The surface that the binder covers on its target, subunit D of 1,2-phenylacetyl-CoA epoxidase, is a patchwork of loops and helices bearing both greasy and polar side chains. The binder is a helical miniprotein of 78 residues. Every structure and every change in binding here is computed from modelled interfaces, and none is measured.

Target sequence: MDVSKLNEKEKAVYDALAKVIDPELGVSLIDLGLIYKIDVDDQGVCKINWTLTTMGCPIIDVLTGSIYEAAMSIDGIKKCETKLVYYPQWTPDKMSREARMLLGIHL

Starting binder: SSRVERIIRRMRRLADRFRSRNPRQFRVLERFIRRATRRIERFRRRRPSRARIEEYALSLLPKFLLLVEIHEISNRRQ

Structure prediction before any mutation:
């Protein structure tokens, strides 16, 4: 996802999602690279594509709710549609430098 | 012992392999295990079925192994 191409509402949603923490890893969803797409149209419909670090995650409902609440907290968002996607497959290369440092990964 | 305890012991045995040769990674893995143990304790207070607590504990292994694998990939010898 290219952050520089986000409009103002999409950037606000992005910043809110940066505060959503995976409770098992202790790292934000943005820093883990789990948010693939943020779209906010001119009617305030927000669409978020996201993924998982591993298959069979038992906290999908928790993360879905946290993503939804983060998006809906932003002024001008009228509806939020989350989509769990499996393509492209998540890899550790999608993590930010900060996330890699927190998890003890060197290059 | 219970299946939950076996899962925790498996993670601890894997973490212990790093104790002397990579103390930094050992601390990362130990932190994950401590966080997992606290979350399991918190979940038990809600009195979940045996199957639910075991499913939760089992789901922690892939995330733990991801941390182990990522470290081995980034190791200077690799």
């Amino acid at each position: 996802m290219d952050v520089s191409k986000l409009n103002e509402k999409e950037k606000a949603v992005y910043d809110a999602l940066a505060k959503v923490i995976d409770p098992e890893l202790g790292v934000s969803l943005i820093d883990l690279g789990l948010i693939y797409k943020i779209d906010v149209d001119d009617q305030g419909v927000c669409k978020i594509n996201w993924t998982l670090t591993t298959m069979g995650c038992p906290i999908i409902d928790v993360l879905t709710g946290s993503i939804y609440e983060a998006a809906m907290s932003i002024d001008g968002i009228k509806k939020c549609e989350t989509k769990l996607v499996y393509y492209p497959q998540w890899t550790p290369d999608k993590m930010s430098r900060e996330a890699r440092m927190l998890l003890g990964i060197h290059l | 012992s219970s299946r939950v305890e076996r899962i925790i012991r498996r993670m601890r045995r894997l973490a212990d392999r790093f104790r002397s040769r990579n103390p930094r990674q050992f601390r990362v893995l130990e932190r994950f295990i401590r966080r997992a143990t606290r979350r399991i304790e918190r979940f038990r207070r809600r009195r979940p079925s045996r199957a639910r607590i075991e499913e939760y504990a089992l789901s922690l292994l892939p995330k733990f192994l991801l941390l182990v694998e990522i470290h081995e990939i980034s190791n200077r010898r690799q």

Each variant is compared with its parent, the best design up to that point. All mutations are in the binder.

## Variant 1

Problem: The starting design has no dependable pose, so its contacts are unknown. With aspartate in place of Arg35, lysine in place of Arg39 and tyrosine in place of Ile70, is it predicted to bind more strongly or more weakly?

Solution: More weakly. The pose stays uncertain, leaving no contacts to explain why, and the mutations are dropped.

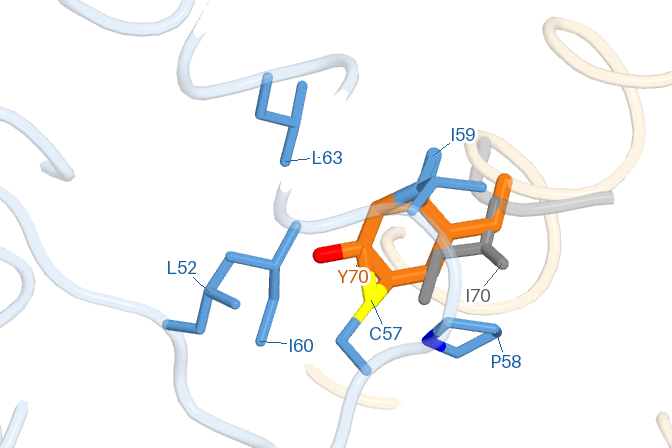
Tyrosine in place of Ile70 near target Cys57, Pro58 and Ile59, parent overlaid on the new pose, with old side chains gray, new ones orange and target residues blue. Throughout, dashed lines are the polar contacts of just the one model drawn; the description keeps to bonds found in a majority of the models.

## Variant 2

Problem: Does the still unplaced binder gain or lose predicted affinity with isoleucine in place of Gln25, leucine in place of Val28 and tyrosine in place of Lys63?

Solution: It loses predicted affinity. Again no reliable pose emerges to suggest a cause, and the starting design remains the parent.

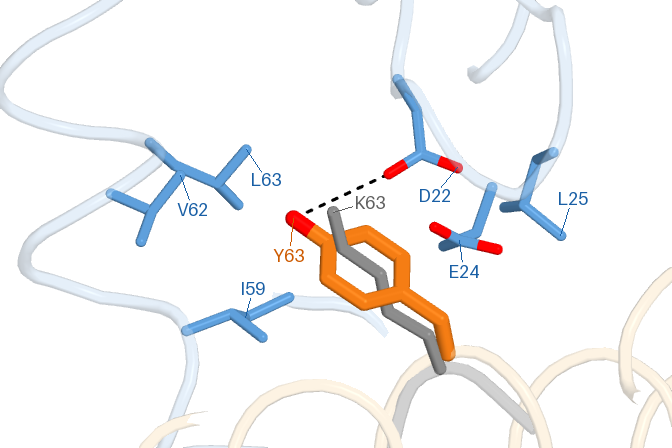
Tyrosine in place of Lys63 near target Asp22, Glu24 and Leu25, parent overlaid on the new pose.

## Variant 3

Problem: Pro62 lies within the binder's third helix, with no contacts yet assignable. Is there any predicted binding penalty for alanine in place of Pro62?

Solution: None; the model gives a large bonus, and this becomes the parent. A credible pose appears, with Ala62 against target Pro58 and Ile59. Proline lacks the amide hydrogen needed for helical hydrogen bonding, so removing it probably lets the helix lie evenly along the target.

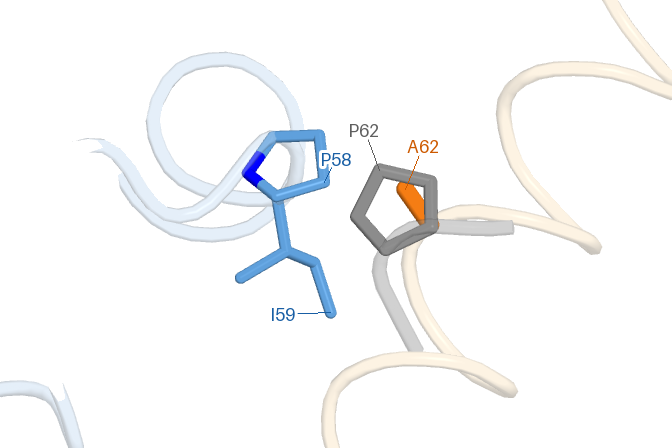
Alanine in place of Pro62 beside target Pro58 and Ile59, parent overlaid on the new pose.

## Variant 4

Problem: Leu58, on the third helix, makes no lasting contact. Is the predicted effect of glutamate in place of Leu58 positive, negative or null?

Solution: Essentially null, so the parent stays. The glutamate also finds no partner. The pose shifts, bringing binder Tyr56 and Ser59 onto target Pro58 but breaking the salt bridge from Arg39 to target Glu24. Gains and losses may cancel.

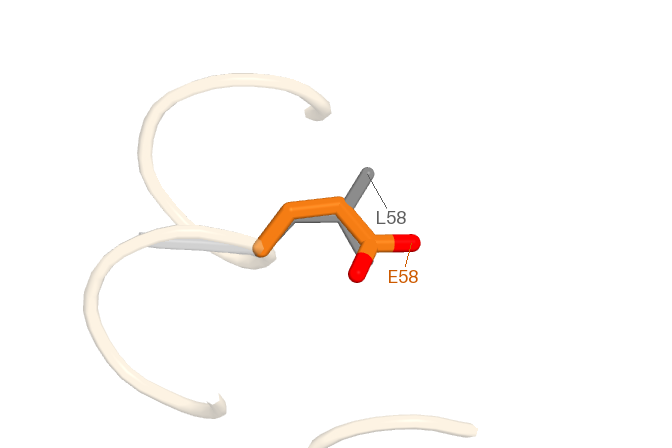
Glutamate in place of Leu58, parent overlaid on the new pose, with no target residue near enough to draw.

## Variant 5

Problem: This variant has tryptophan in place of Phe32, phenylalanine in place of Leu60 and arginine in place of Lys63. All three parent residues touch target Glu24; Lys63 forms salt bridges with it and with target Asp22. Is affinity likely to rise or fall?

Solution: It is predicted to fall sharply, and the parent is kept. The binder no longer docks convincingly. Three larger side chains may overcrowd this acidic loop, though none can be singled out.

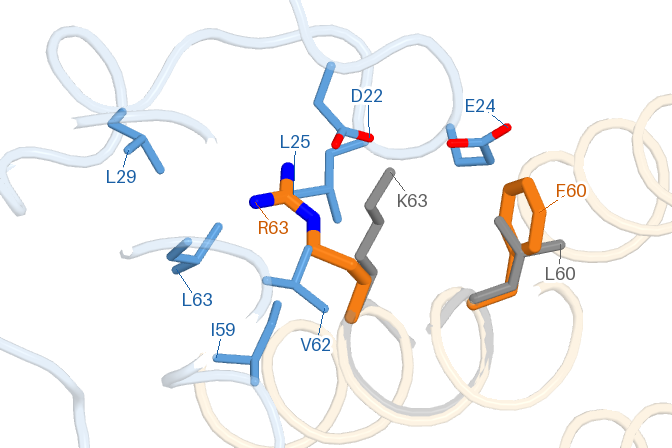
Arginine in place of Lys63 and phenylalanine in place of Leu60 near target Asp22, Glu24 and Leu25, variant overlaid on the parent's pose.

## Variant 6

Problem: Val28 rests on target Leu103, and Leu66 on target Ile59. Do alanine in place of Val28 and tyrosine in place of Leu66 make a stronger or weaker predicted binder?

Solution: A much weaker one, which is discarded. Ala28 still meets Leu103, and Tyr66 reaches target Leu25, Leu52, Cys57 and Ile59. Yet Ala62 loses target Ile59 and Ile70 loses target Met95, so the ring may wedge its neighbours away.

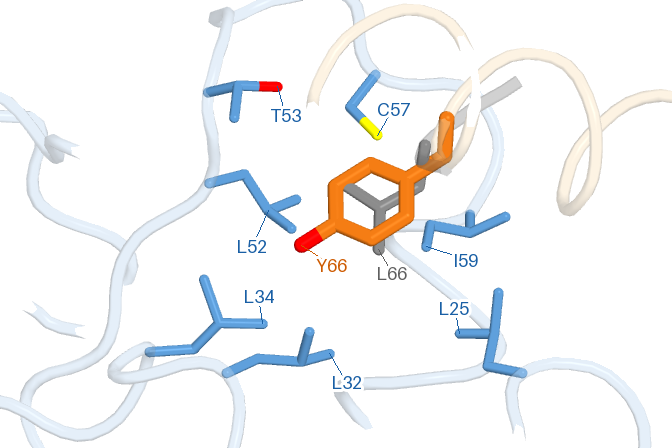
Tyrosine in place of Leu66 among target Leu25, Leu52, Cys57 and Ile59.

## Variant 7

Problem: Ala62 touches target Pro58 and Ile59, Ile70 touches target Trp90, Met95 and Ile105, and Gln78 hydrogen-bonds to the target's His106 backbone. Is predicted affinity gained or lost with leucine in place of Ala62, phenylalanine in place of Ile70 and lysine in place of Gln78?

Solution: Much is lost in the model, so the parent stands. The pose moves, Leu62 and Lys78 hold no stable contacts, and Phe70 trades target Met95 for Pro92. Any of these could contribute.

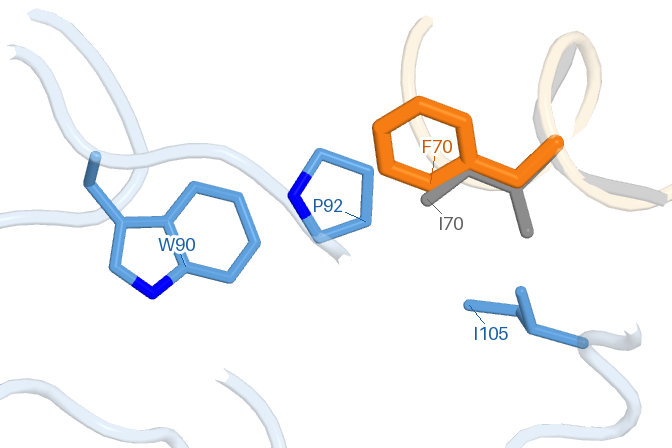
Phenylalanine in place of Ile70 beside target Trp90, Pro92 and Ile105, parent overlaid on the new pose.

## Variant 8

Problem: Pro23 has no regular partner, Ser59 grazes target Val62, and His71 touches target Ile105 while hydrogen-bonding to the target's Leu103 backbone. Any predicted penalty for arginine in place of Pro23, alanine in place of Ser59 and tyrosine in place of His71?

Solution: None; binding is predicted to improve, and all three carry forward. Tyr71 keeps both interactions and adds packing against Leu103. Arg23 and Ala59 make no lasting contacts but may steady their helices, so the credit cannot be assigned.

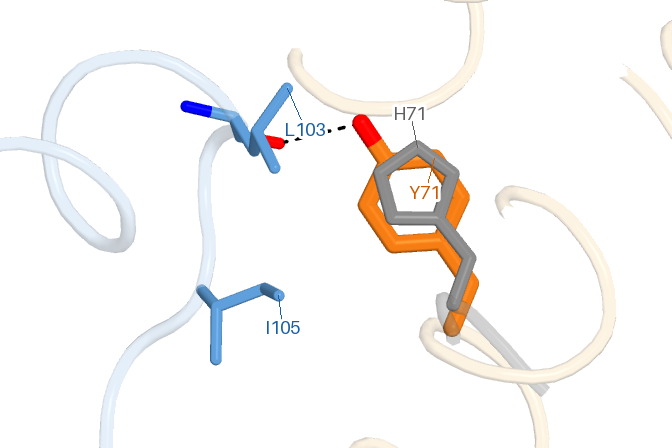
Tyrosine in place of His71 beside target Leu103 and Ile105.

## Variant 9

Problem: Phe26 and Phe43 have no steady hold on the target, while Tyr71 engages target Leu103 and Ile105. Is the computed effect of histidine in place of Phe26, tyrosine in place of Phe43 and phenylalanine in place of Tyr71 positive, negative or null?

Solution: Strongly negative; none is kept. Phe71 packs as before but cannot hydrogen-bond, and Gln25 loses its bond to the target's Gly104 backbone. His26 and Tyr43 stay off the interface, though they could disturb the binder's fold.

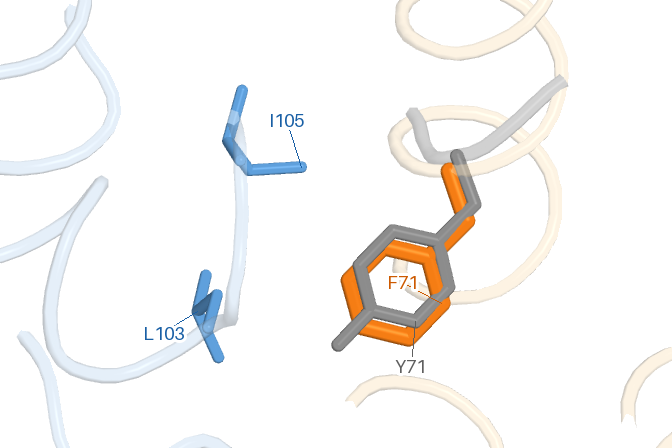
Phenylalanine in place of Tyr71 beside target Leu103 and Ile105.

## Variant 10

Problem: Ala62 sits against target Pro58 and Ile59. Is tyrosine in place of Ala62 likely to raise or lower affinity?

Solution: Likely neither; predicted affinity holds, and alanine stays. Tyrosine touches the same residues. Since a large ring fits, the earlier gain here probably comes from removing proline rather than from alanine's small size.

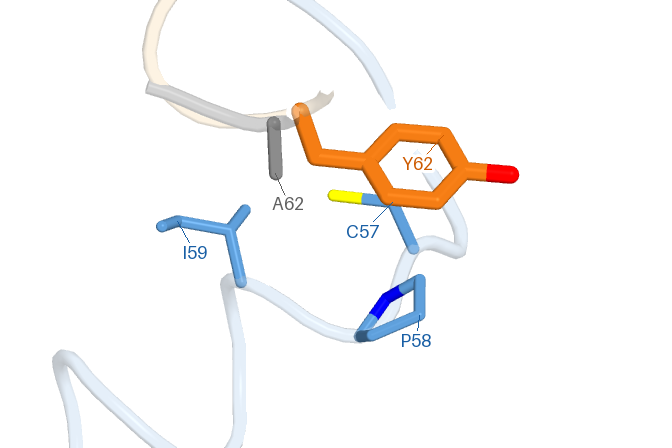
Tyrosine in place of Ala62 beside target Cys57, Pro58 and Ile59.

## Variant 11

Problem: Ile73 nestles against target Thr53, Trp90 and Pro92, and Arg77 lies along target Thr91 and Pro92. With tyrosine in place of Ile73 and valine in place of Arg77, is predicted binding stronger or weaker?

Solution: Far weaker, and the parent remains. Tyr73 hydrogen-bonds to target Gln89 and the Trp90 backbone but leaves Thr53, while Val77 loses contact, presumably being too short. The new bonds apparently cannot repay the lost packing.

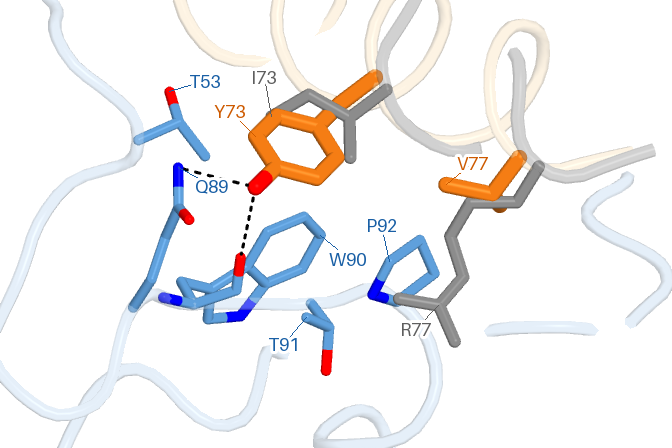
Tyrosine in place of Ile73 and valine in place of Arg77 near target Gln89, Trp90 and Pro92.

## Variant 12

Problem: Leu60 leans on target Glu24, and Tyr71 on target Leu103 and Ile105. Does the binder gain or lose predicted affinity with glutamate in place of Leu60 and arginine in place of Tyr71?

Solution: It loses heavily in the model, and both are dropped. Glu60 leaves Glu24, plausibly through charge repulsion, and Arg71 only skims the target, without tyrosine's hydrogen bond. Binder Arg39 also loses its salt bridge, and Gln25 its backbone bond.

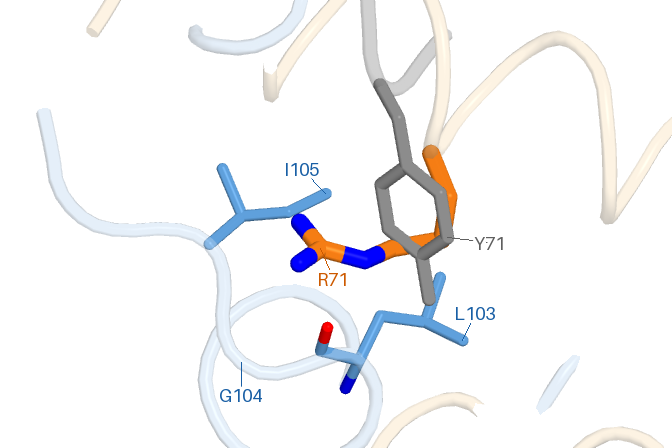
Arginine in place of Tyr71 near target Leu103, Gly104 and Ile105.

## Variant 13

Problem: Leu66 contacts target Thr53 and Ile59, and Glu69 contacts target Thr53 and Thr54. Any predicted penalty for isoleucine in place of Leu66 and methionine in place of Glu69?

Solution: Yes, a large one, so the parent stays. The binder shifts, Ile66 touches only Thr54, and Met69 disengages. The threonine loop may prefer a polar partner, or isoleucine's branching may fit poorly.

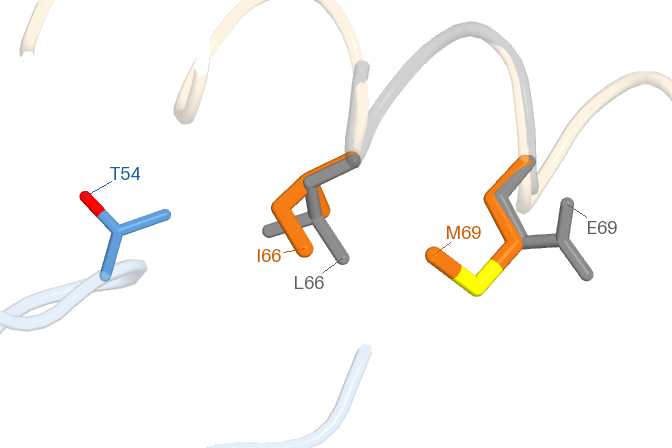
Isoleucine in place of Leu66 and methionine in place of Glu69 near target Thr54, parent overlaid on the new pose.

## Variant 14

Problem: Asn22 brushes target Gly104, and Arg24 hydrogen-bonds to the target's Leu102 backbone. Is the predicted effect of arginine in place of Asn22 and histidine in place of Arg24 positive, negative or null?

Solution: Positive, and both join the parent. His24 keeps the bond and also settles against target Leu103 and Gly104, while Arg22 has no stable contact. The ring's packing is a plausible cause, though neither mutation is tested alone.

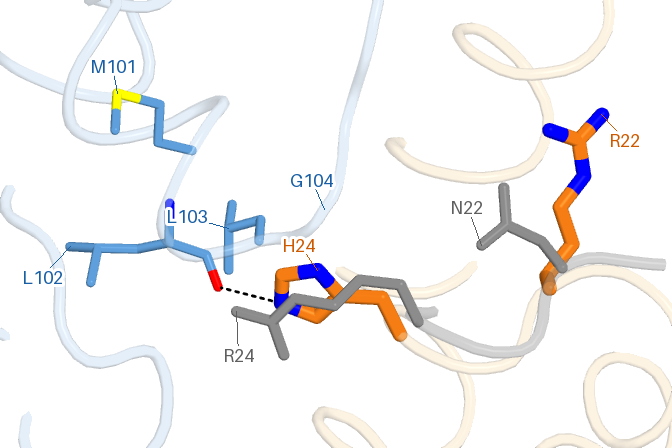
Histidine in place of Arg24 and arginine in place of Asn22 near target Leu102, Leu103 and Gly104.

## Variant 15

Problem: Gln25 hydrogen-bonds to the target's Gly104 backbone, and Leu60 touches target Glu24. Are glutamate in place of Gln25 and phenylalanine in place of Leu60 likely to raise or lower affinity?

Solution: They are predicted to lower it greatly, and neither is kept. Phe60 still meets Glu24, but Glu25 lets go and His24 loses its backbone bond too. Glutamate lacks glutamine's hydrogen-bond donor, which may matter here, though Phe60 could share the blame.

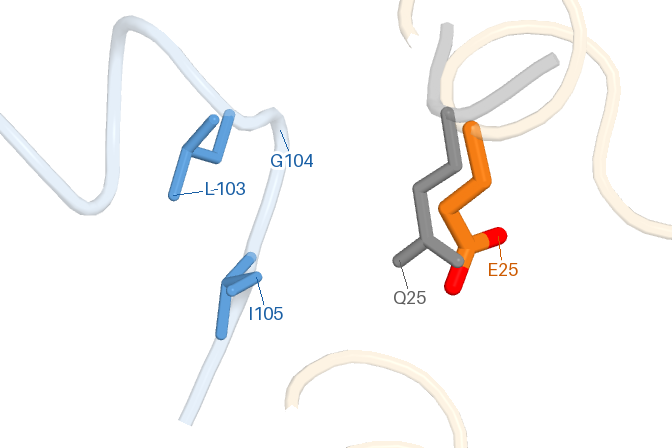
Glutamate in place of Gln25 near target Leu103, Gly104 and Ile105.

## Variant 16

Problem: Tyr71 hydrogen-bonds to the target's Leu103 backbone and lies against target Leu103 and Ile105. Does phenylalanine in place of Tyr71, on its own, make a stronger or weaker predicted binder?

Solution: A weaker one, so tyrosine stays. The packing survives and only the hydrogen bond disappears, suggesting that the hydroxyl itself is useful. The loss is smaller than in variant 9, hinting that the other mutations there also cost something.

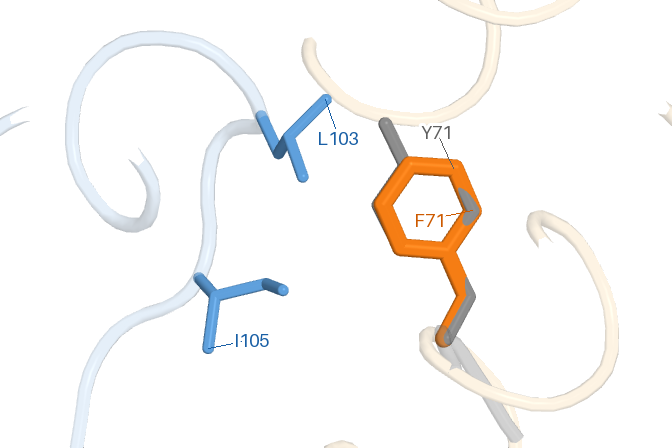
Phenylalanine in place of Tyr71 next to target Leu103 and Ile105.

## Variant 17

Problem: Gln25 bonds to the target's Gly104 backbone, while Arg39 touches target Pro23 and forms a salt bridge with target Glu24. Is predicted affinity gained or lost with phenylalanine in place of Gln25 and tyrosine in place of Arg39?

Solution: The model shows a large loss, and the parent stands. Phe25 only grazes the target, Tyr39 meets target Pro23 and Ile59 without a salt bridge, and the shifted pose lifts Ala62 away. Losing both polar anchors probably unseats the binder.

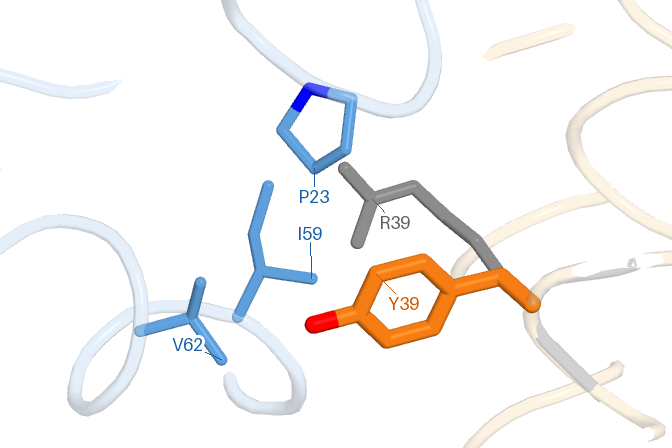
Tyrosine in place of Arg39 near target Pro23, Ile59 and Val62, parent overlaid on the new pose.

## The final design

Variant 14 is the best overall, with a confidently modelled interface and far better predicted binding than the start. It carries the mutations to Arg22, Arg23, His24, Ala59, Ala62 and Tyr71.

Final sequence: SSRVERIIRRMRRLADRFRSRRRHQFRVLERFIRRATRRIERFRRRRPSRARIEEYALALLAKFLLLVEIYEISNRRQ

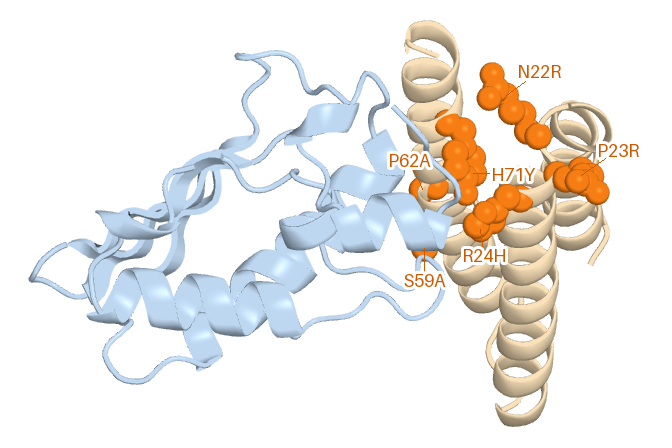
The final complex, target pale blue and binder pale orange, with side chains that differ from the start as orange spheres.

## What this target wants

The predictions favor a third helix free of proline at binder position 62, where alanine and tyrosine serve about equally against target Pro58 and Ile59. Along that helix they favor aliphatic side chains: Leu66 on target Leu52 and Ile59, Leu67 on target Leu25 and Leu103, Ile70 on target Trp90 and Met95, and Ile73 on target Thr53, Trp90 and Pro92.

Around this core, they favor polar partners. Binder Arg39 and Lys63 supply positive charge to the target's Asp22 and Glu24 loop, with Phe32 and Leu60 packed alongside. Glu69 hydrogen-bonds to target Thr53 and Thr54, and Arg77 pairs with target Asp93. His24, Gln25 and Tyr71 hydrogen-bond to the target backbone from Leu102 to Gly104, and position 71 does best with a ring that can both pack and bond.

The predictions argue against giving up these polar anchors, placing an acid at binder position 60, or putting aromatic rings at 66, 70 or 73. Those warnings rest mostly on combined mutations; only the gain from replacing Pro62 and the cost of removing Tyr71's hydroxyl are isolated.